# Varying a minibinder against a MarR family regulator

The target is a MarR family transcriptional regulator from Dehalococcoides.

Target sequence: MSPIYIERTHMTTEKCFENAKSILVSDILGLIQKLYTEALVVPQGLLETEITMPQLRVLLLLRLNGPLSMGVISRKLCIGLATLTGIVDRLVRQGFVERETPPDNRRVVICHLTGKGISHYESLWQFTTDKIAELLDGVDNEGLSVIRNGFCILEKSAASKSAAIENTNRI

Starting binder: PSLDEVLDAFISDLVNPEGRGYTFKDFKQAIIDYPKENGASEERIRFVVNFGLFEMLLVATDQEKLNEFKKLMRELVSEQ

Co-folded model of the target and the binder:
Amino acid sequence: MSPIYIERTHMTTEKCFENAKSILVSDILGLIQKLYTEALVVPQGLLETEITMPQLRVLLLLRLNGPLSMGVISRKLCIGLATLTGIVDRLVRQGFVERETPPDNRRVVICHLTGKGISHYESLWQFTTDKIAELLDGVDNEGLSVIRNGFCILEKSAASKSAAIENTNRI
Amino acid sequence: PSLDEVLDAFISDLVNPEGRGYTFKDFKQAIIDYPKENGASEERIRFVVNFGLFEMLLVATDQEKLNEFKKLMRELVSEQ
């Protein structure tokens, strides 16, 4: 008999005072896990690509921010510049990324996605997006509104925690 | 190599990009194909792949969340 839920076994005895909120949170986490194991799909495009996780992180960053210098990428990903150079070399070899040195500042190397890089990155997600859309297509408008409101609550909670960390009066 | 060793190495590459340089194709073979051939439950494999990959992609820049995920994945694997 296999344990099914990491999240349920992770609930610690330190926080184990019986309250309705803790039980409801555990149920929600269990439903998320069950959805992933039974209804959602593995992102097949991602599983068949020959890129690495560090390479994906560079592609993601460039897709979200557009062109960035090597120094900015290094800082945002918290990796050394020498290590990043090796990662970007592979992405350039695969045709996903290009480097350029601005004529008026040759000390800066700018990286950007190529058209092939953008297309490849987006293809990694298309299968998953399509499967999620299929799942949602089976839900009526009232159900979609409930789901949307649930995600809005989570997004607001996440925004609140980010603001509290940056602008806390605990200083 | 055991499932635990391969999972550990792949997760370790998230934290240290100078690691072995596992691709996602290597991950599929190690996390899906090999355990399936050795009798691991389909439910356990689906959980590791679906939840684990999704978490890694969503939290790749949040070191605290990556550490929590790594701990959870090791616990899942060690229960084999």

Every structure and binding effect described here is predicted by computation, not measured.

## 1. P35L and E79K

Is predicted binding enhanced by the P35L/E79K variant?

Yes, greatly. The starting binder cannot be placed reliably on the target, but this variant can, and it becomes the parent. Neither Leu35, in binder helix 2, nor Lys79, in helix 4, touches the target consistently, so contacts do not explain the gain. Replacing a proline may steady the binder's own helix.

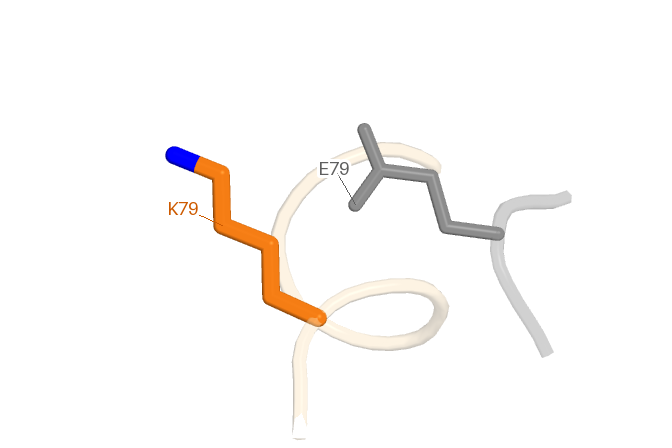
E79K, with the old binder overlaid on the new pose, the old side chain gray and the new orange; target residues, blue in close-ups, are too distant to appear. Dashes in these pictures mark polar contacts in a single prediction; only those that persist from model to model count as bonds in the text.

## 2. K25N and E55K

Are K25N and E55K tolerated without loss of predicted affinity?

Yes, and it even improves. In binder helix 2, Asn25 only grazes target Leu47, as lysine did. In helix 3, Lys55 loses the glutamate's faint contact with target Tyr36. The benefit may be indirect: binder Phe24 trades target Leu56 for Val42 and Leu47, while binder Phe54 gains target Trp125. This variant is the new parent.

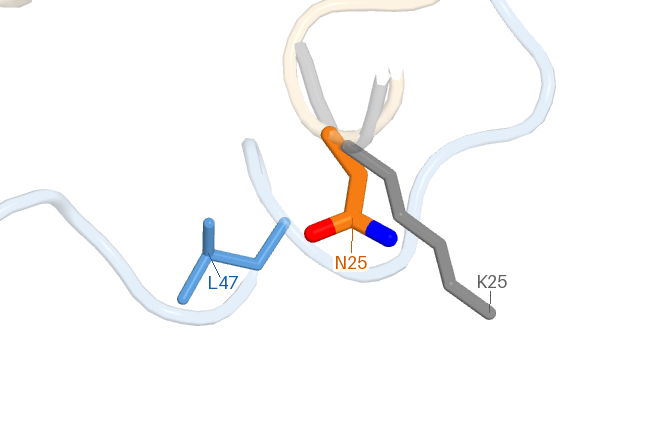
K25N beside target Leu47.

## 3. N25I and K28V

Do N25I and K28V together hurt or help predicted binding?

They hurt. Binder Ile25 makes no more of target Leu47 than asparagine did, and Val28 hardly reaches that leucine, which Lys28 lay against. Lysine's long hydrocarbon stem may cover it better than a short, branched side chain can. The parent stays.

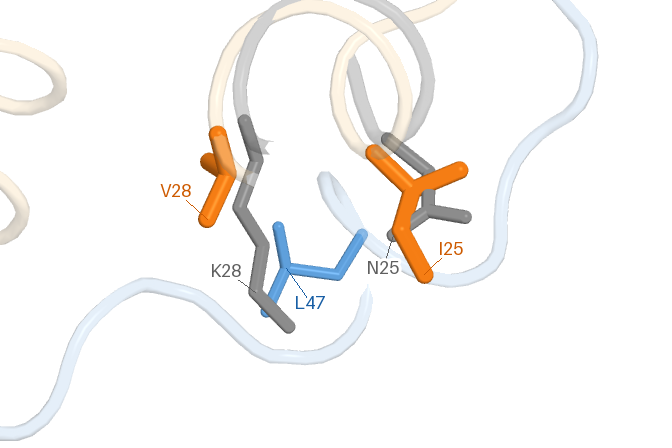
N25I and K28V with target Leu47.

## 4. F24L and F54H

Does the F24L/F54H variant enhance modelled binding?

Yes, by a wide margin. Binder Leu24 keeps target Leu47 and Met53 but gives up the phenylalanine's contacts with Val42 and Leu46. In helix 3, Phe54 lay against target Pro43 and Trp125, whereas His54 nestles among Tyr36, Leu40, Val41 and Val42. Binder Leu53 and Leu57 also gain target Val42.

The smaller side chains may let helix 3 settle against this target loop, though neither change can be credited alone. Both pass into the new parent.

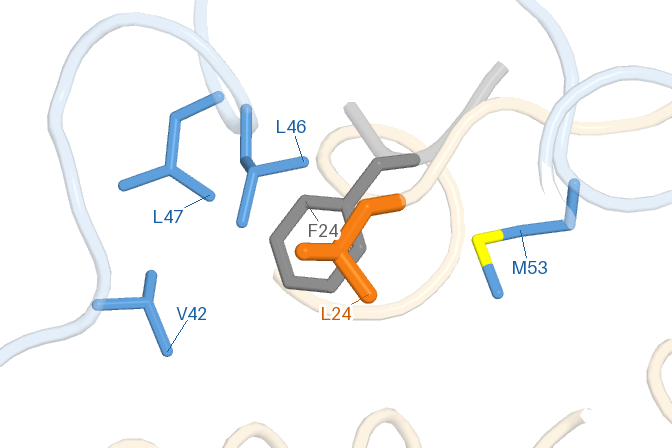
F24L among target Val42, Leu46, Leu47 and Met53.

## 5. N16T and L66S

Can the binder take N16T and L66S without losing predicted affinity?

No, the loss is large, and the variant has no dependable placement on the target. In the parent, binder loop residue Asn16 only brushes target Thr83, and Leu66 in helix 4 only brushes target Arg57. Such light contacts explain little; the changes may instead disturb the binder's fold. Neither is kept.

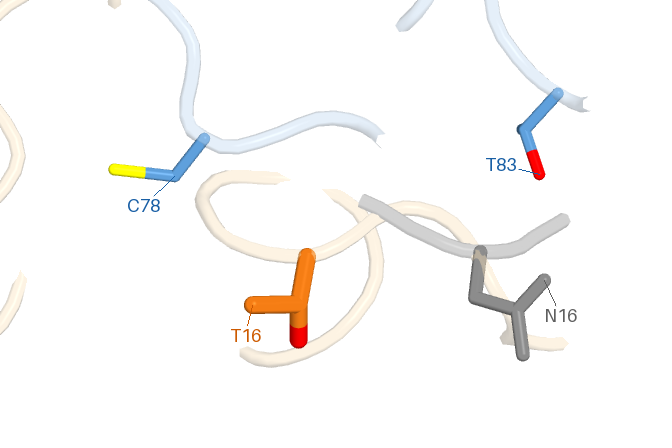
N16T near target Cys78 and Thr83, with the variant overlaid on the parent's pose.

## 6. N25H and F47I

Is the N25H/F47I pair a help or a hindrance to computed binding?

A hindrance. Binder Asn25 rests against target Leu47 in the current parent, but histidine scarcely meets it. In helix 3, Phe47 covers target Gln33 and Tyr36, while isoleucine merely skims Thr37. Binder Asn50 also loses its packing against target Tyr36 and Val41. A phenyl ring probably fits this surface better than a branched chain. The parent stands.

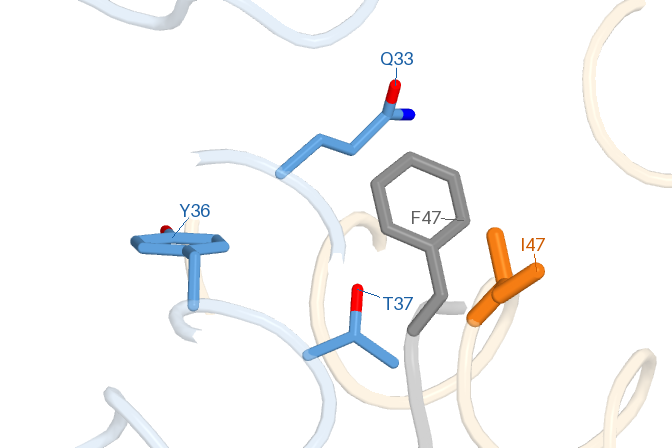
F47I with target Gln33, Tyr36 and Thr37.

## 7. F10E and L66R

Is binding expected to be enhanced in the F10E/L66R variant?

No, it is sharply diminished. Phe10 in binder helix 1 lies against target Met53, a nonpolar contact that glutamate abandons, and binder Leu14 loses target Met53 and Arg57. Binder Arg66 meets Arg57 more fully than leucine did and hydrogen-bonds to the target's Leu77 backbone, but it brings two positive charges together. Lost packing and repulsion could both contribute. The variant is dropped.

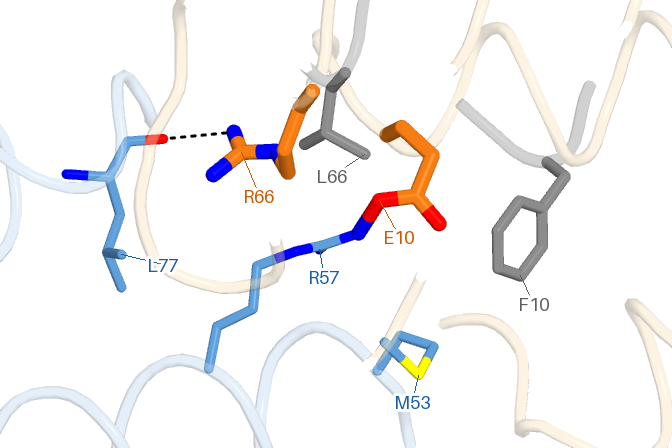
F10E and L66R with target Met53, Arg57 and Leu77.

## 8. L24I and Q63R

Does predicted affinity survive L24I and Q63R?

No, it falls steeply. Binder Ile24 keeps target Met53 but exchanges Leu47 for Leu46, and binder His54 and Leu57 lose target Leu40 and Val42, respectively. Since isoleucine matches leucine in size, shape may matter here. In helix 4, Arg63 touches target Cys78 as glutamine did, though it adds positive charge in the region of target Arg57. The parent is retained.

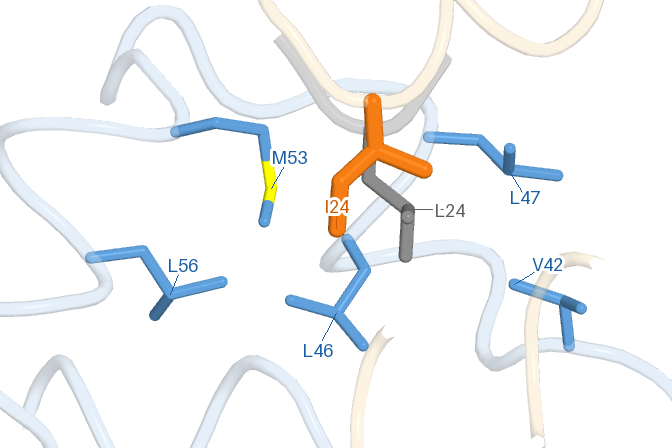
L24I amid target Val42, Leu46, Leu47, Met53 and Leu56.

## 9. N25I and K28M

Do N25I and K28M help or hurt modelled binding?

They hurt badly. Both binder positions keep target Leu47, and Met28 adds Val42. However, binder Leu24 shifts from target Leu47 to Leu46, and binder His54 loses target Leu40. Extra hydrophobic bulk may unsettle the neighbouring fit. Ile25 also appears in variant 3, but is never tested alone. The parent stays.

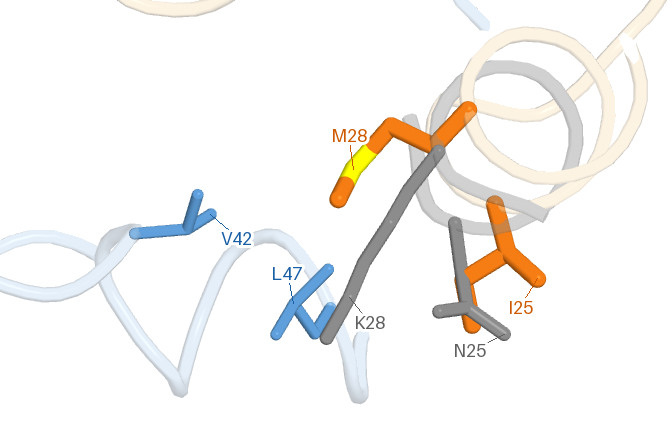
N25I and K28M beside target Val42 and Leu47.

## 10. V15L and T61V

Does combining V15L with T61V enhance predicted binding?

No, it diminishes it greatly. In binder helix 1, Leu15 keeps valine's contact with target Ile79 and adds Cys78. In the loop after helix 3, Val61 keeps target Leu60 and Leu77 but loses Arg57. Valine resembles threonine without the hydroxyl, which may suit this partly polar site. Binder Arg20 also loses its backbone hydrogen bond to target Thr52. Neither change is adopted.

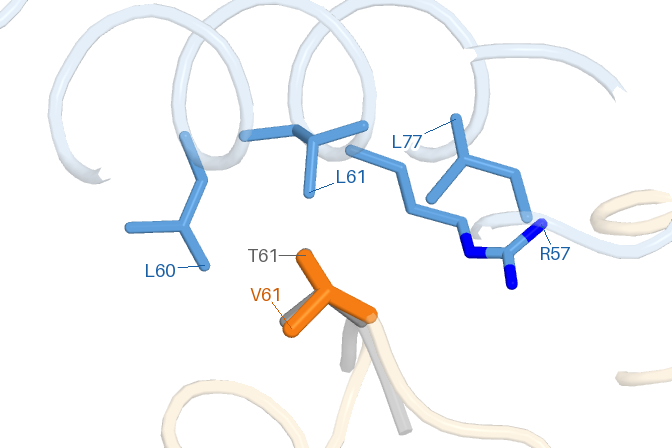
T61V with target Arg57, Leu60, Leu61 and Leu77.

## 11. L24A and R44Q

Are L24A and R44Q tolerated with computed affinity intact?

No, much of it is lost. Binder Ala24 touches target Leu46 in place of Leu47 and Met53, and its neighbours Thr23 and Asn25 lose target Glu50 and Leu47, respectively. A methyl group probably underfills this hydrophobic patch. In helix 3, Gln44 gives up only arginine's glancing contact with target Gln33. The parent stands.

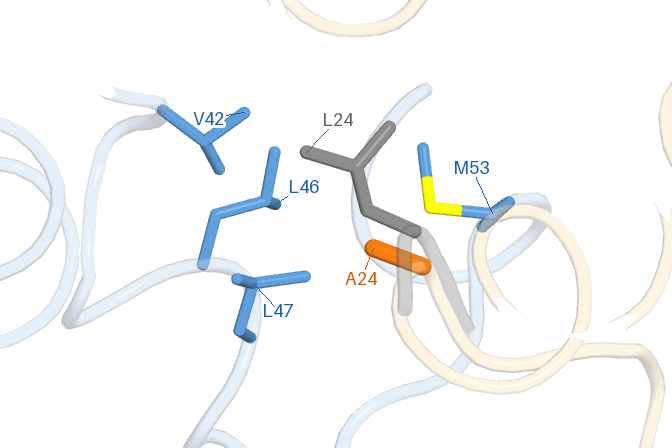
L24A with target Val42, Leu46, Leu47 and Met53.

## 12. G19P and A60M

Would G19P with A60M be expected to hurt or help binding?

To hurt, severely. Both changes lie in binder loops. Pro19 grazes target Arg90, as glycine did, and also Pro54. Met60 keeps alanine's backbone hydrogen bond to target Arg57 and adds packing against Met53, Leu56, Arg57 and Leu60. Yet binder Phe10, Pro17 and Arg20 lose target Met53, Pro54 and Thr52, respectively. Methionine may crowd the interface, or proline may distort its loop. The variant is discarded.

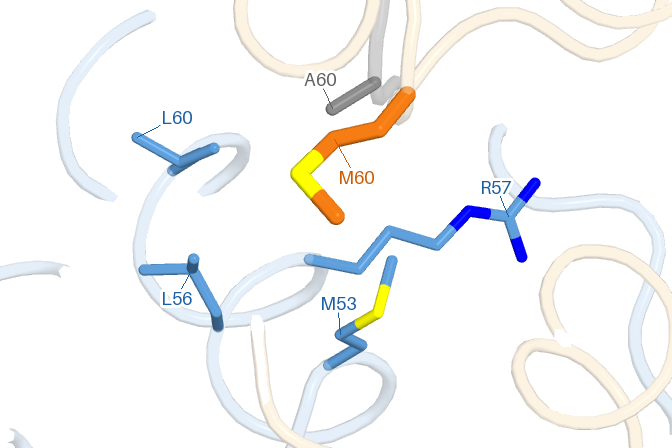
A60M among target Met53, Leu56, Arg57 and Leu60.

## 13. G21R and T61P

Is modelled binding enhanced by G21R and T61P?

No, it is far weaker, and the binder's position becomes uncertain. In the parent, binder Gly21 skims target Thr52 and Pro54, and Thr61 sits against target Arg57, Leu60 and Leu77. Replacing glycine and introducing proline both restrict the backbone, so either loop might lose its shape. The parent is kept.

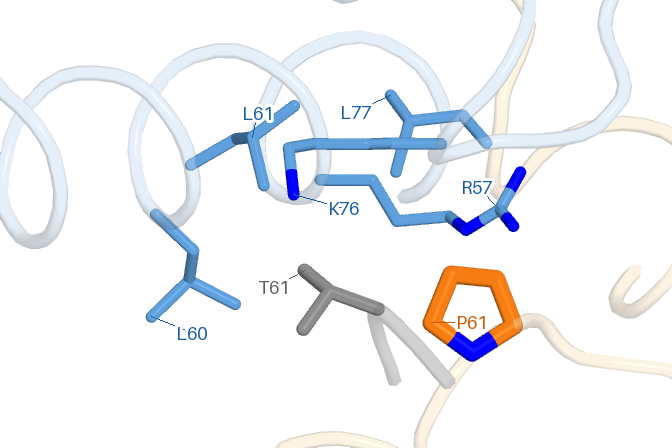
T61P near target Arg57, Leu60, Leu61, Lys76 and Leu77, with the variant overlaid on the parent's pose.

## 14. V15I and L57K

Can V15I and L57K be made at no cost in predicted affinity?

No, the cost is heavy, and no reliable complex emerges. The parent's Val15 meets target Ile79, and its Leu57 fits among target Val42, Leu46 and Trp125. Burying lysine's charge in that nonpolar pocket is the likelier problem, although a larger residue at binder position 15 also accompanies the loss in variant 10. Neither change is kept.

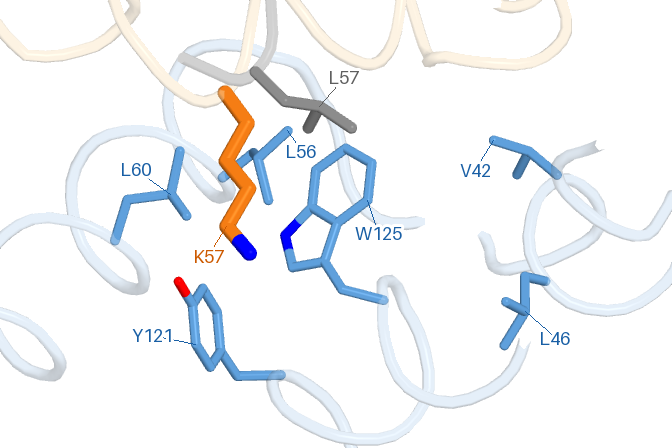
L57K with target Val42, Leu46, Leu56, Leu60, Tyr121 and Trp125.

## 15. V15D and F47W

Do V15D and F47W hurt or help computed binding?

They hurt a great deal. Binder Asp15 loses target Ile79, a poor partner for a carboxylate, and adjacent Leu14 loses target Met53 and Arg57. Binder Trp47 keeps target Gln33 but not Tyr36, suggesting that a bigger ring does not reproduce phenylalanine's fit. The parent remains.

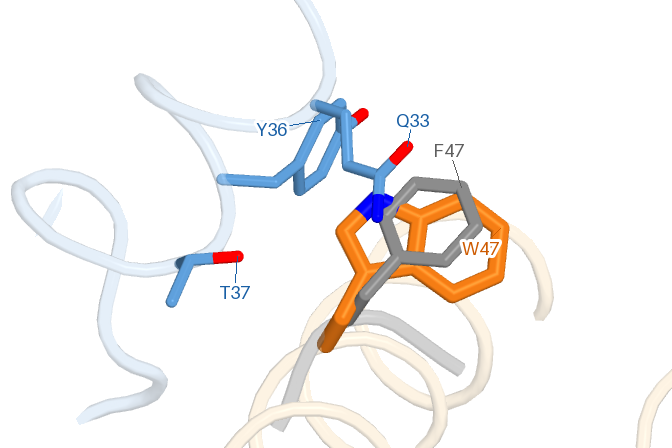
F47W beside target Gln33, Tyr36 and Thr37.

## 16. N16F and Q63E

Is the N16F/Q63E variant predicted to show enhanced binding?

No, markedly diminished binding. Binder Phe16 loses asparagine's light touch on target Thr83, and Glu63 loses glutamine's contact with target Cys78. Binder Arg20 and Thr23 also let go of target Thr52 and Glu50, respectively. Both charges tried at binder position 63 accompany losses, so a neutral residue may suit it best, though partner changes cloud that inference. The variant is set aside.

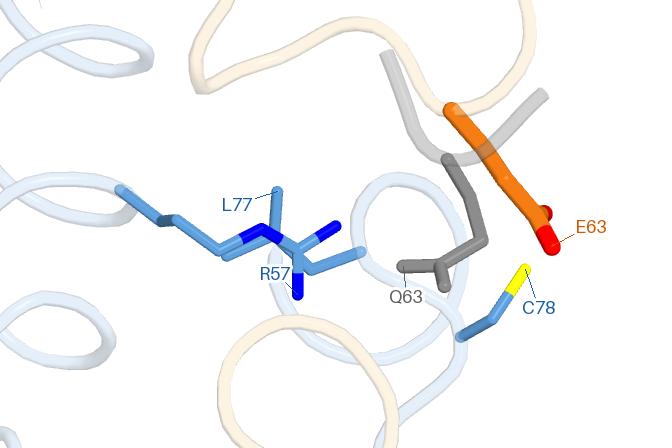
Q63E near target Arg57, Leu77 and Cys78.

## 17. L24K and L53F

Are L24K and L53F tolerated without a drop in modelled affinity?

No, the drop is large, and the complex cannot be modelled with confidence. Lysine brings a charge to where binder Leu24 meets nonpolar target Leu47 and Met53. Phenylalanine adds bulk where binder Leu53 meets target Val42. Either could disrupt the fit, and the parent stays.

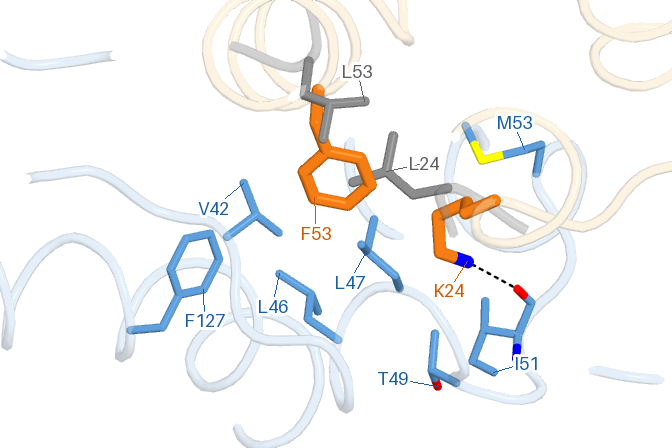
L24K and L53F with target Val42, Leu46, Leu47, Thr49, Ile51, Met53 and Phe127.

## 18. H54T and L57Y

Does the H54T/L57Y pair help or hurt predicted binding?

It hurts greatly. Binder Thr54 retains target Tyr36 but loses histidine's hold on Leu40, Val41 and Val42. Binder Tyr57 keeps target Leu46 and Trp125, adds Leu56 and Leu60, and hydrogen-bonds to Tyr121 and Trp125, but gives up Val42. Binder Arg46 also loses target Thr37. The new bonds apparently cannot make up for helix 3's looser grip on the target loop. Neither change is adopted.

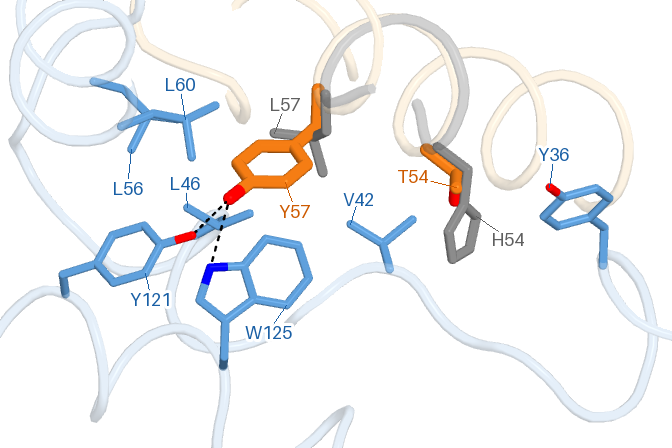
H54T and L57Y with target Tyr36, Val42, Leu46, Leu56, Leu60, Tyr121 and Trp125.

## What the predictions favor

The best design is variant 4, carrying F24L, K25N, P35L, F54H, E55K and E79K. Its interface is confidently modelled, and its predicted binding far exceeds that of the starting binder.

Final binder: PSLDEVLDAFISDLVNPEGRGYTLNDFKQAIIDYLKENGASEERIRFVVNFGLHKMLLVATDQEKLNEFKKLMRELVSKQ

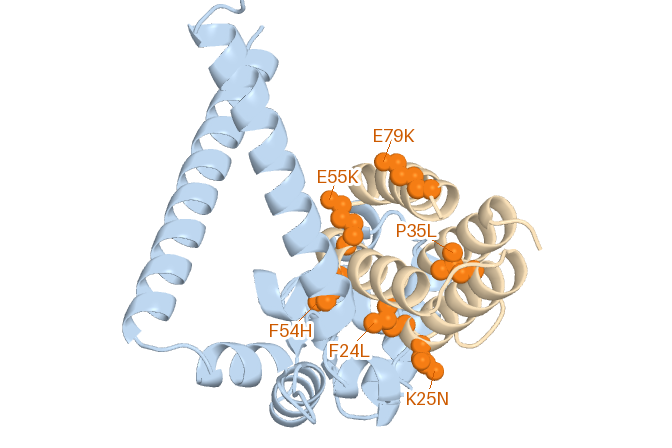
The final complex, with the target pale blue, the binder pale orange and side chains that differ from the start as orange spheres.

Because all changes come in pairs, preferences at single positions are inferences. The predictions favor closely fitted nonpolar side chains at the core: binder Phe10, Leu14 and Leu24 around target Met53, Val15 against target Ile79, and Leu57 among target Val42, Leu46 and Trp125. Along binder helix 3, they favor Phe47 over target Gln33 and Tyr36, Leu53 against target Val42, and the compact ring of His54 against target Tyr36 and the Leu40–Val42 loop.

Polar residues suit the edges. Binder Arg20 forms a salt bridge with target Glu50, Asn25 and Lys28 cover target Leu47, and Thr61 and Gln63 meet target Arg57 and Cys78, respectively. Hydrogen bonds to the target backbone from binder Tyr22, Arg46 and Asn50 complete the fit.

The predictions disfavor charges at binder positions 10, 15, 24 and 57, added positive charge near target Arg57, and new prolines in the contacting loops. They also disfavor extra bulk that gains local contacts while loosening those around target Val42 and Met53.